An isoleucine on a surface loop, next to a proline, marks the site addressed here on a bacterial DUF1508 domain-containing protein. Two valines and a second proline extend this nonpolar surface, and charged side chains border it. The binder is a helical minibinder of 94 residues. All structures and binding effects are model predictions, and experiments might show otherwise.

Target sequence: MAKFVVKKTSTGFKFDLKAGNGETIATSEVYSTEKSCLNGVESVKVNAPIANYEDLTEEPVKPAVNPKFEMYEDKAGEFRFRLKARNGEIIATSEGYKAKASCLNGIESVRKNAPVATMESVL

Starting binder sequence: MSKERLKKALERLLKKYGFEKEAEKIERGFNIFFDLYEEGMLEEVLKFFENEERLRLFASVVAGESKGIDDEFFERFKRFAREIAEEVRREESQ

Co-folded model of the target and the binder:
């Protein structure tokens, strides 16, 4: 069962989205309040299934409007994605993937899991 | 397969409710939900659409409005979403 895991940190609140196999497929920034973190969860649930896709590794880049998943290459040469809400806020980010295809699968996993994921609080 | 019938119903209902402008976003989202139906997650998808606050947020993302959507748009979207859910229930009973 896919789930959002909401937890308190030393500086605030954050969530991880875990797929049914327990893999963390996306994580949030640190929010200052629990309410803003939970609003972030809802934002991922509604944006992920409809977000556009923009591959920043292409030349030239084909721009897409928000909400969107942006794929990019990090400094270590690995592929990552971030999900931007309609206002441009980054509401979820991934870890690095060695292959672009794996990163694309991660994006599709977020699209499918986020709308139906349960909520777990570890507070 | 029932997914193809649901896609055709979606196209018809988009026109019926006047969402042609938003069709690309709506089709992308509902294709995800139809995949989830085929994977046995019907109740979870129905729960998504039963939450009015989430549905309003979803509708505002579909409309592309930064400050929210008006009540007429949301009421039309609710009726649209309800009819899609009825189509899914009809397909499930087959």
């Amino acid at each position: 069962m896919a789930k959002f895991v909401v937890k308190k940190t030393s500086t605030g609140f954050k969530f991880d989205l875990k797929a049914g196999n327990g893999e963390t497929i996306a994580t949030s920034e640190v929010y200052s309040t629990e309410k803003s973190c939970l609003n972030g969860v809802e934002s991922v649930k509604v944006n992920a299934p409809i977000a556009n896709y923009e591959d920043l590794t292409e030349e030239p880049v084909k721009p897409a409007v928000n909400p969107k998943f942006e794929m990019y290459e990090d400094k270590a040469g690995e592929f990552r994605f971030r999900l931007k809400a309609r206002n441009g806020e980054i509401i979820a980010t991934s870890e690095g993937y060695k292959a672009k295809a794996s990163c694309l699968n991660g994006i599709e996993s977020v699209r499918k899991n986020a709308p139906v994921a349960t909520m777990e609080s570890v507070l | 397969m029932s997914k193809e019938r649901l896609k055709k119903a979606l196209e018809r209902l988009l026109k019926k409710y006047g969402f042609e402008k938003e069709a690309e976003k709506i089709e992308r989202g509902f294709n995800i939900f139809f995949d989830l139906y085929e994977e046995g997650m019907l109740e979870e998808v129905l729960k998504f659409f039963e939450n009015e606050e989430r549905l309003r947020l979803f509708a505002s993302v579909v409309a592309g409005e930064s400050k929210g959507i008006d009540d007429e748009f949301f009421e039309r979207f609710k009726r649209f979403a309800r009819e899609i859910a009825e189509e899914v229930r009809r397909e499930e009973s087959q």

In the starting design, binder helix 2 runs from target Pro49 and Ile50 toward Lys112, Pro115 and Val116. Helix 3 lies against target Lys45, Val46, Pro115 and Val116, while helix 4 covers target Glu42, Val46, Asn47 and Ile50. Each variant is made from and compared with the incumbent, the best design so far, and its mutations carry forward only if it takes that place.

## Arg28Trp and Ser60Arg

For the Arg28Trp/Ser60Arg variant, we expect binding to be far weaker than the starting design's. Binder Arg28 rests on target Ile50 and hydrogen-bonds to its backbone and to Asn52, whereas binder Ser60 only grazes target Arg86. The variant cannot be placed reliably on the target. Losing the arginine's hydrogen bonds is a plausible cause, but the two mutations are not separated.

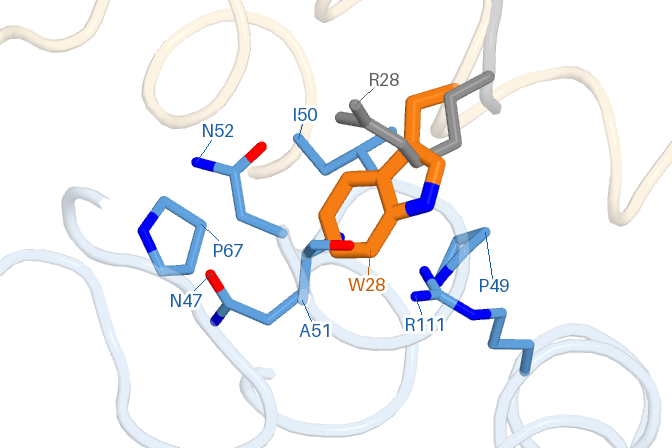
Arg28Trp is overlaid on the earlier design's pose, with the old side chain gray, the new one orange, and target residues including Ile50, Asn52 and Arg111 blue. Throughout, dashed lines are the polar contacts of just the one model drawn; the discussion ignores those that don't recur across predictions.

## Arg28Phe and Ile32Tyr

The Arg28Phe/Ile32Tyr variant looks, in the model, like a much worse binder than the incumbent. Phenylalanine cannot supply the side-chain hydrogen bonds of binder Arg28, and tyrosine adds bulk where binder Ile32 meets target Pro49, Arg111 and Lys112. Again no dependable binding geometry emerges. Suspicion falls on the shared loss of Arg28, though neither variant isolates it.

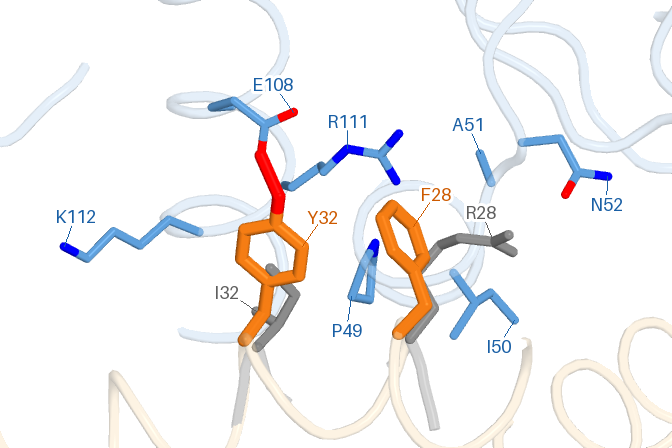
Arg28Phe and Ile32Tyr are shown with target Pro49, Ile50, Asn52, Arg111 and Lys112.

## Glu53Arg

Set against the incumbent, the Glu53Arg variant is predicted to bind tighter. The glutamate in binder helix 4 has no persistent target contact, and the arginine only brushes target Asn39. The charge reversal may suit the region around acidic target Glu42, although no salt bridge from the new residue appears. Glu53Arg is carried forward.

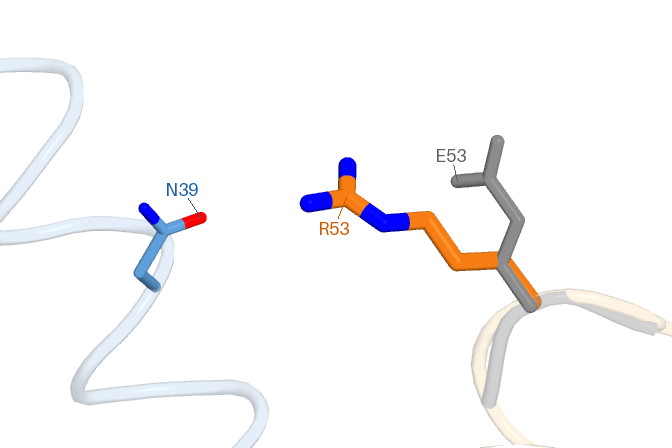
Glu53Arg is shown with target Asn39.

## Gly29Ala

For the Gly29Ala variant, we expect stronger binding than the incumbent's. The glycine in binder helix 2 scarcely reaches target Pro49 and Ile50, whereas the alanine methyl sits against Pro49. Binder Lys25 also gains contact with target Ile50, and binder Val61 with target Val46. Alanine probably fills a small gap and may steady the helix. This variant becomes the incumbent.

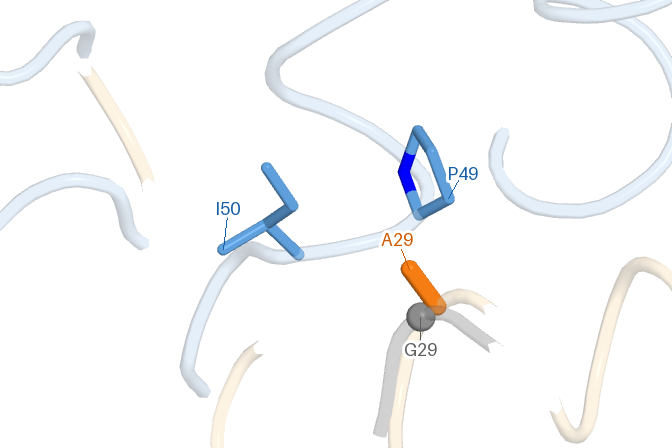
Gly29Ala appears beside target Pro49 and Ile50.

## Phe33Leu

The Phe33Leu variant is modelled as a worse binder than the incumbent. The binder's phenylalanine lies against target Pro115, but leucine only skims Pro115 and Val116. Binder Phe48 also loses contact with target Lys45 and Val46. Aromatic faces pair well with proline rings, and leucine seems too short to substitute.

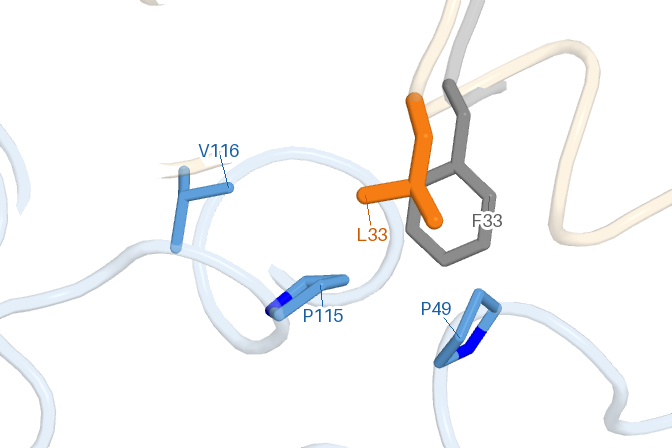
Phe33Leu is shown with target Pro49, Pro115 and Val116.

## Asn31Asp and Val45Ile

The Asn31Asp/Val45Ile variant and the incumbent are predicted to bind about equally. Binder position 31 makes no lasting target contact in either form, and binder position 45 stays at the fringe of target Val116. Binder Val61 loses contact with target Val46 and Pro67 at no evident net cost. Neither mutation is kept.

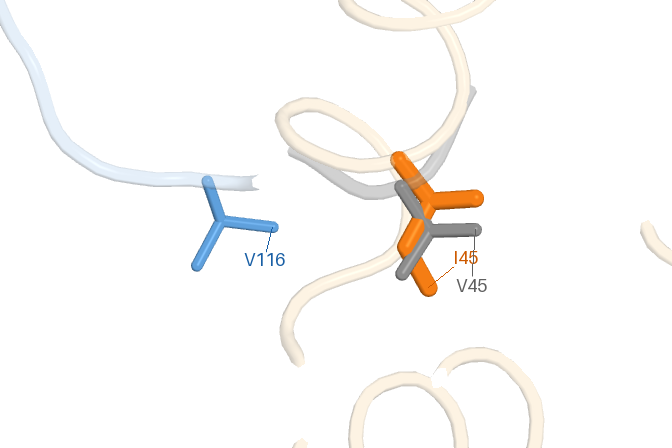
Val45Ile appears beside target Val116.

## Val61Ala

For the Val61Ala variant, we expect binding on par with the incumbent's. The binder's valine contacts target Val46, Ile50 and Pro67, while alanine makes only glancing contact with Val46, Asn47 and Ile50. Binder Arg28 gains a hydrogen bond to the backbone of target Ala51. Either this compensates or the valine contributes little. The incumbent stands.

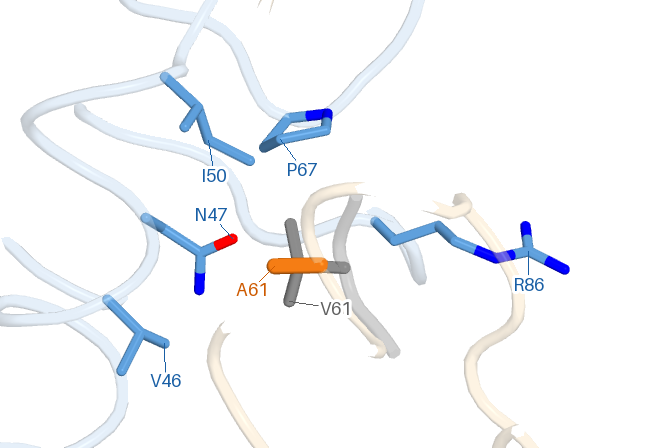
Val61Ala is shown with target Val46, Asn47, Ile50 and Pro67.

## Lys7Met and Ile26Leu

The Lys7Met/Ile26Leu variant looks like a better binder than the incumbent in the prediction. Neither binder position holds a target contact before or after. Elsewhere, binder Arg54 and Leu57 gain contact with target Lys45 and Glu42 respectively, and binder Val61 loses target Val46 and Pro67. These shifts do not clearly explain the gain, which may arise within the binder's own fold. Both mutations are carried forward.

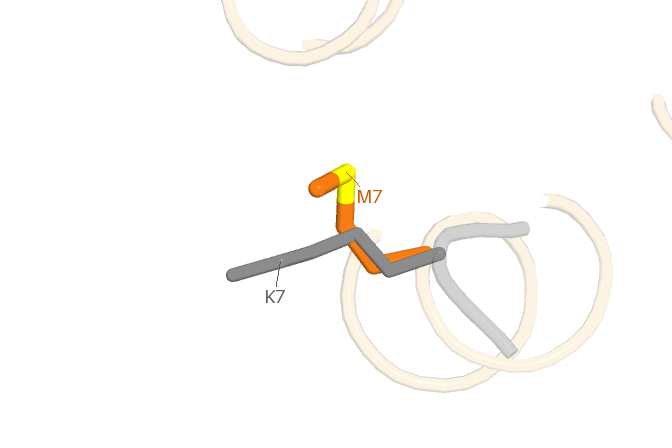
Lys7Met is shown with no target residue near enough to draw.

## Ala29Met and Met41Gln

Against the incumbent, the Ala29Met/Met41Gln variant is computed to bind far more weakly. Methionine at binder position 29 keeps the contact with target Pro49. Binder Met41 lies against target Met1 and Val116, but glutamine retains only a faint contact with Met1. Lost nonpolar cover over Val116, crowding near Pro49, or both could be responsible.

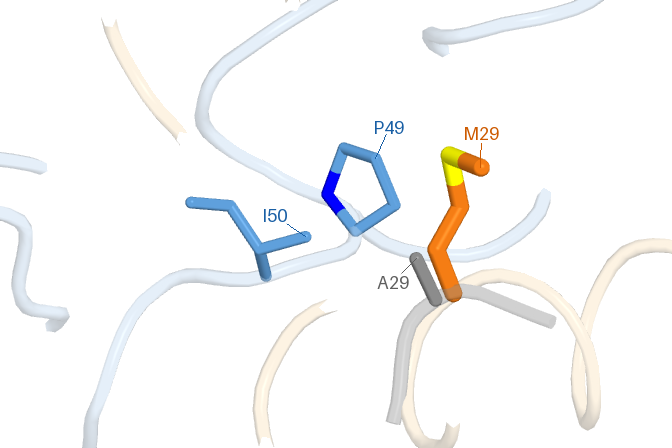
Ala29Met appears beside target Pro49 and Ile50.

## Phe48Leu

For the Phe48Leu variant, we expect much weaker binding than the incumbent's. Binder Phe48 spans two segments of the target, reaching Lys45 and Val46 on one side and Pro115 on the other. Leucine keeps only Pro115, and binder Arg54 no longer leans on target Lys45. The ring's reach appears necessary to bridge the site.

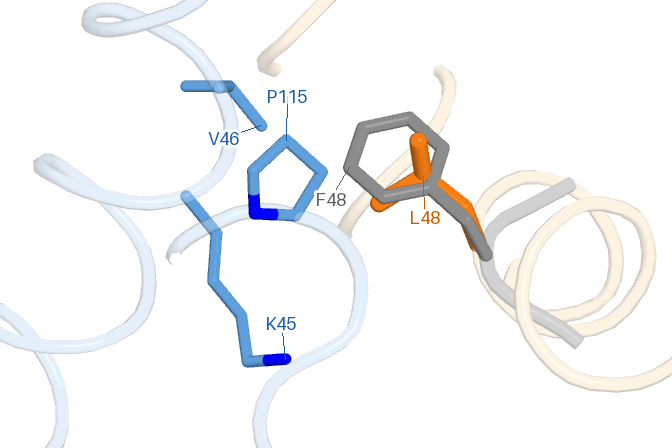
Phe48Leu is shown with target Lys45, Val46 and Pro115.

## Glu44Val

The Glu44Val variant looks, as modelled, like a worse binder than the incumbent. The binder's glutamate contacts target Met1 and Val116, and valine keeps only the latter. Neighboring contacts rearrange: binder Val45 and Phe49 pick up target Pro115 and Val46 respectively, while binder Phe48 leaves both for target Glu42. Disturbing Phe48 may outweigh any benefit of a more hydrophobic side chain.

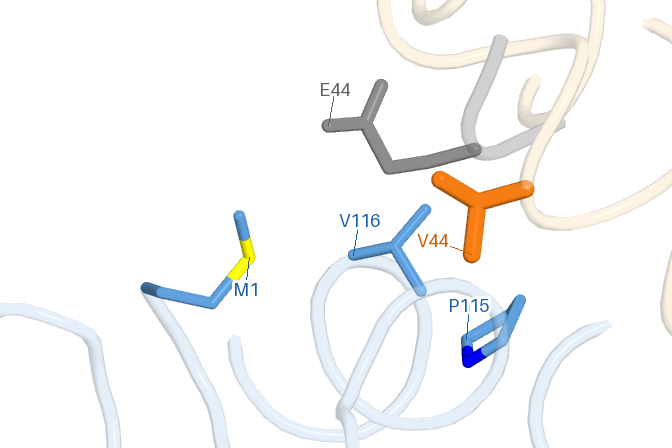
Glu44Val is shown with target Met1, Pro115 and Val116.

## Lys25Leu

Compared with the incumbent, the Lys25Leu variant is predicted to bind about the same. Both side chains rest on target Ile50, suggesting that the lysine's hydrocarbon stem already provides what leucine offers. Binder Arg28 gains a hydrogen bond to the target Ala51 backbone, while binder Ala29 and Val61 lose target Pro49 and Asn47 respectively. The lysine stays.

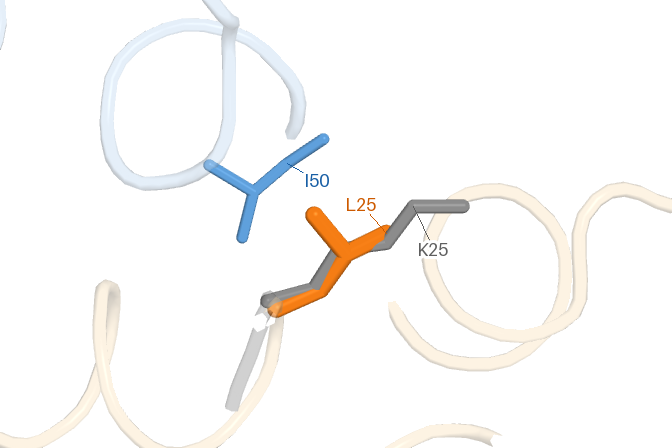
Lys25Leu appears beside target Ile50.

## Phe58Trp

For the Phe58Trp variant, we expect weaker binding than the incumbent's. Binder Phe58 covers target Val46 and Ile50. Tryptophan keeps both contacts and adds a hydrogen bond to the Val46 backbone, but binder Arg54 stops resting on target Lys45. The larger ring may fit less well, at a cost the extra hydrogen bond does not repay.

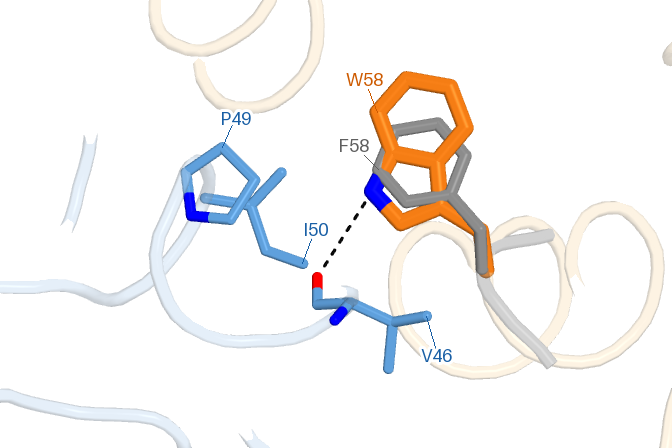
Phe58Trp is shown with target Val46, Pro49 and Ile50.

## Phe58Tyr

The Phe58Tyr variant is modelled as a far worse binder than the incumbent. Tyrosine still covers target Val46 and Ile50, yet binder Lys25, Leu36 and Arg54 lose their packing against target Ile50, Val116 and Lys45 respectively. The hydroxyl gains no hydrogen bond to the target, so burying it may be costly and unsettle the wider interface.

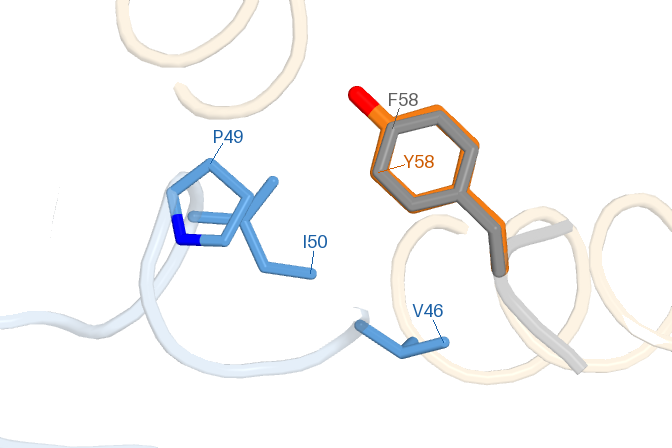
Phe58Tyr appears beside target Val46, Pro49 and Ile50.

## Phe58Val and Gly64Asp

Relative to the incumbent, the Phe58Val/Gly64Asp variant is predicted to bind more weakly. Valine reaches target Val46 but not Ile50. In the binder loop, Gly64 makes a backbone hydrogen bond to target Arg86, which aspartate reduces to a marginal contact despite its complementary charge. Contacts also shift elsewhere, and either mutation could account for the decline.

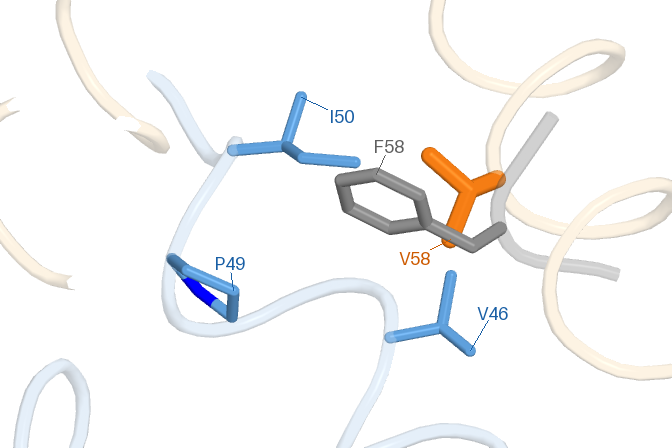
Phe58Val is shown with target Val46, Pro49 and Ile50.

## Glu65Leu

For the Glu65Leu variant, we expect binding comparable to the incumbent's. Both side chains at this binder loop position only graze target Arg86, so the negative charge apparently contributes little. The mutation is not kept.

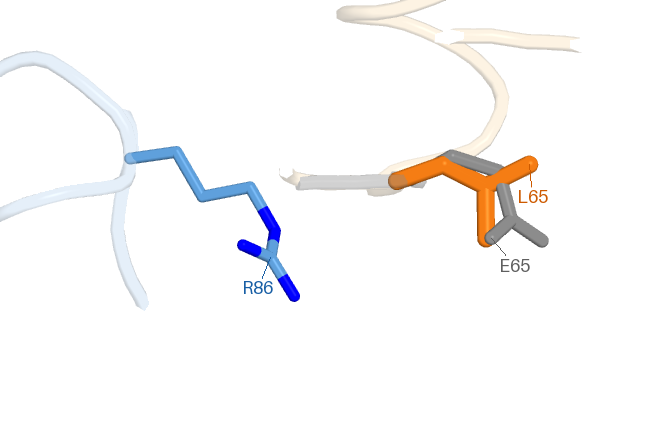
Glu65Leu appears beside target Arg86.

## Ile32Phe

The Ile32Phe variant looks like neither a better nor a worse binder than the incumbent in the model. Phenylalanine keeps the isoleucine's contacts with target Arg111 and Lys112 but loses Pro49, and binder Met41 loses target Val116. The long, flexible stems of the two basic residues seem to accept either hydrophobic shape. The isoleucine stays.

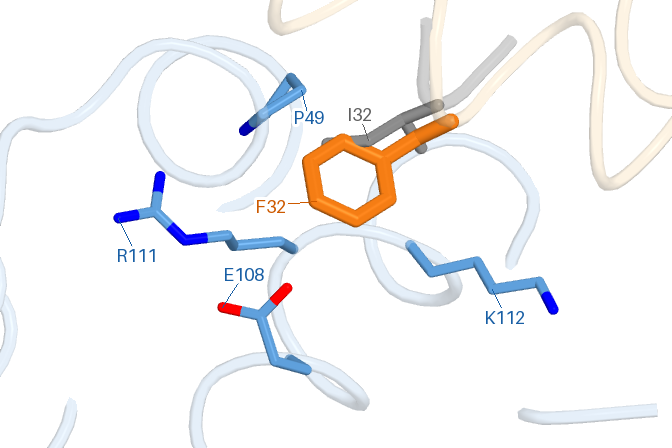
Ile32Phe is shown with target Pro49, Glu108, Arg111 and Lys112.

## Phe58Ser

Set against the incumbent, the Phe58Ser variant is computed to bind far more weakly. Serine hardly reaches target Val46 and gives up Ile50 altogether, while binder Arg54 shifts its packing from target Lys45 to Val46. A small polar side chain probably leaves this nonpolar patch poorly covered.

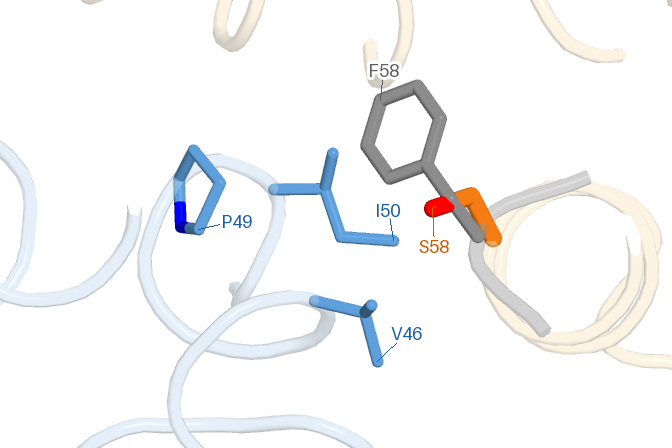
Phe58Ser appears beside target Val46, Pro49 and Ile50.

## Phe48Ile and Glu65Arg

For the Phe48Ile/Glu65Arg variant, we expect far weaker binding than the incumbent's. Isoleucine, like leucine at this position, holds target Pro115 but loses Lys45 and Val46. Binder Arg65 gains a hydrogen bond from its backbone to target Arg86. The resemblance to Phe48Leu suggests that the missing ring is the main cause, though an effect of Glu65Arg cannot be excluded.

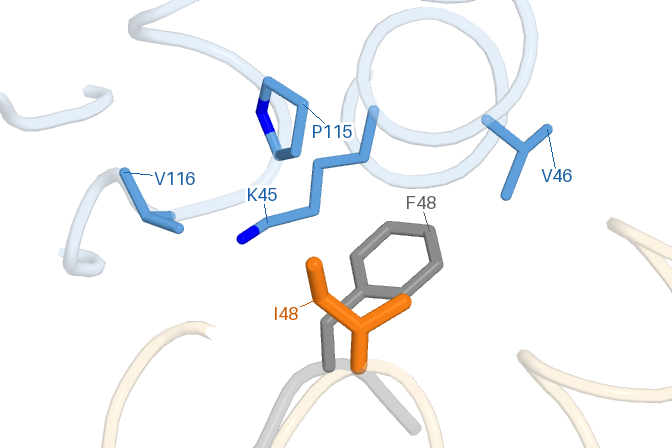
Phe48Ile is shown with target Lys45, Val46, Pro115 and Val116.

## The final design and the target's preferences

The best design overall carries Lys7Met, Ile26Leu, Gly29Ala and Glu53Arg, and is predicted to bind far better than the starting design.

Final binder sequence: MSKERLMKALERLLKKYGFEKEAEKLERAFNIFFDLYEEGMLEEVLKFFENERRLRLFASVVAGESKGIDDEFFERFKRFAREIAEEVRREESQ

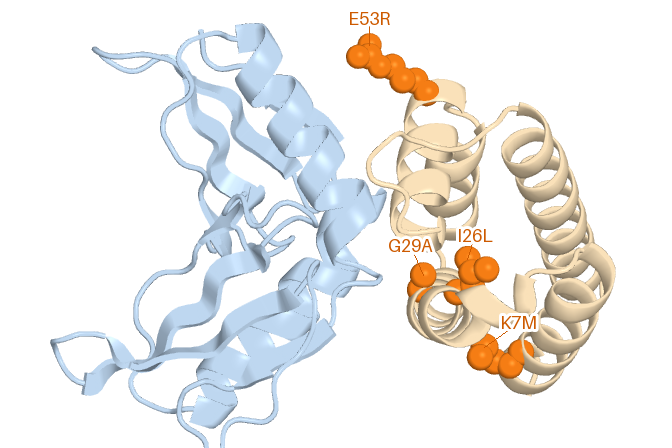
The final complex shows the target in pale blue and the binder in pale orange, with side chains that differ from the start as orange spheres.

The predictions favor three binder phenylalanines over the target's nonpolar surface: Phe33 on Pro115, Phe48 bridging Lys45 and Val46 to Pro115, and Phe58 on Val46 and Ile50. They also appear to favor binder Arg28, hydrogen-bonded to the target Ile50 backbone and Asn52, and binder Met41 over target Met1 and Val116, although that evidence comes only from paired mutations. Binder Glu39 and Arg54 form salt bridges with target Lys112 and Glu42 respectively, but their value is untested.

Around this core, the favored binder has alanine at position 29, arginine at 53, and Met7 together with Leu26, all at positions that begin with little or no target contact. Binder positions 25, 32, 61 and 65 each tolerate the nonpolar replacement tried, without gain. The changes to avoid in the binder are aliphatic substitutes for the rings at 33 and 48, valine at 44, and a larger, smaller or hydroxyl-bearing side chain at 58, where plain phenylalanine gives the best predicted binding.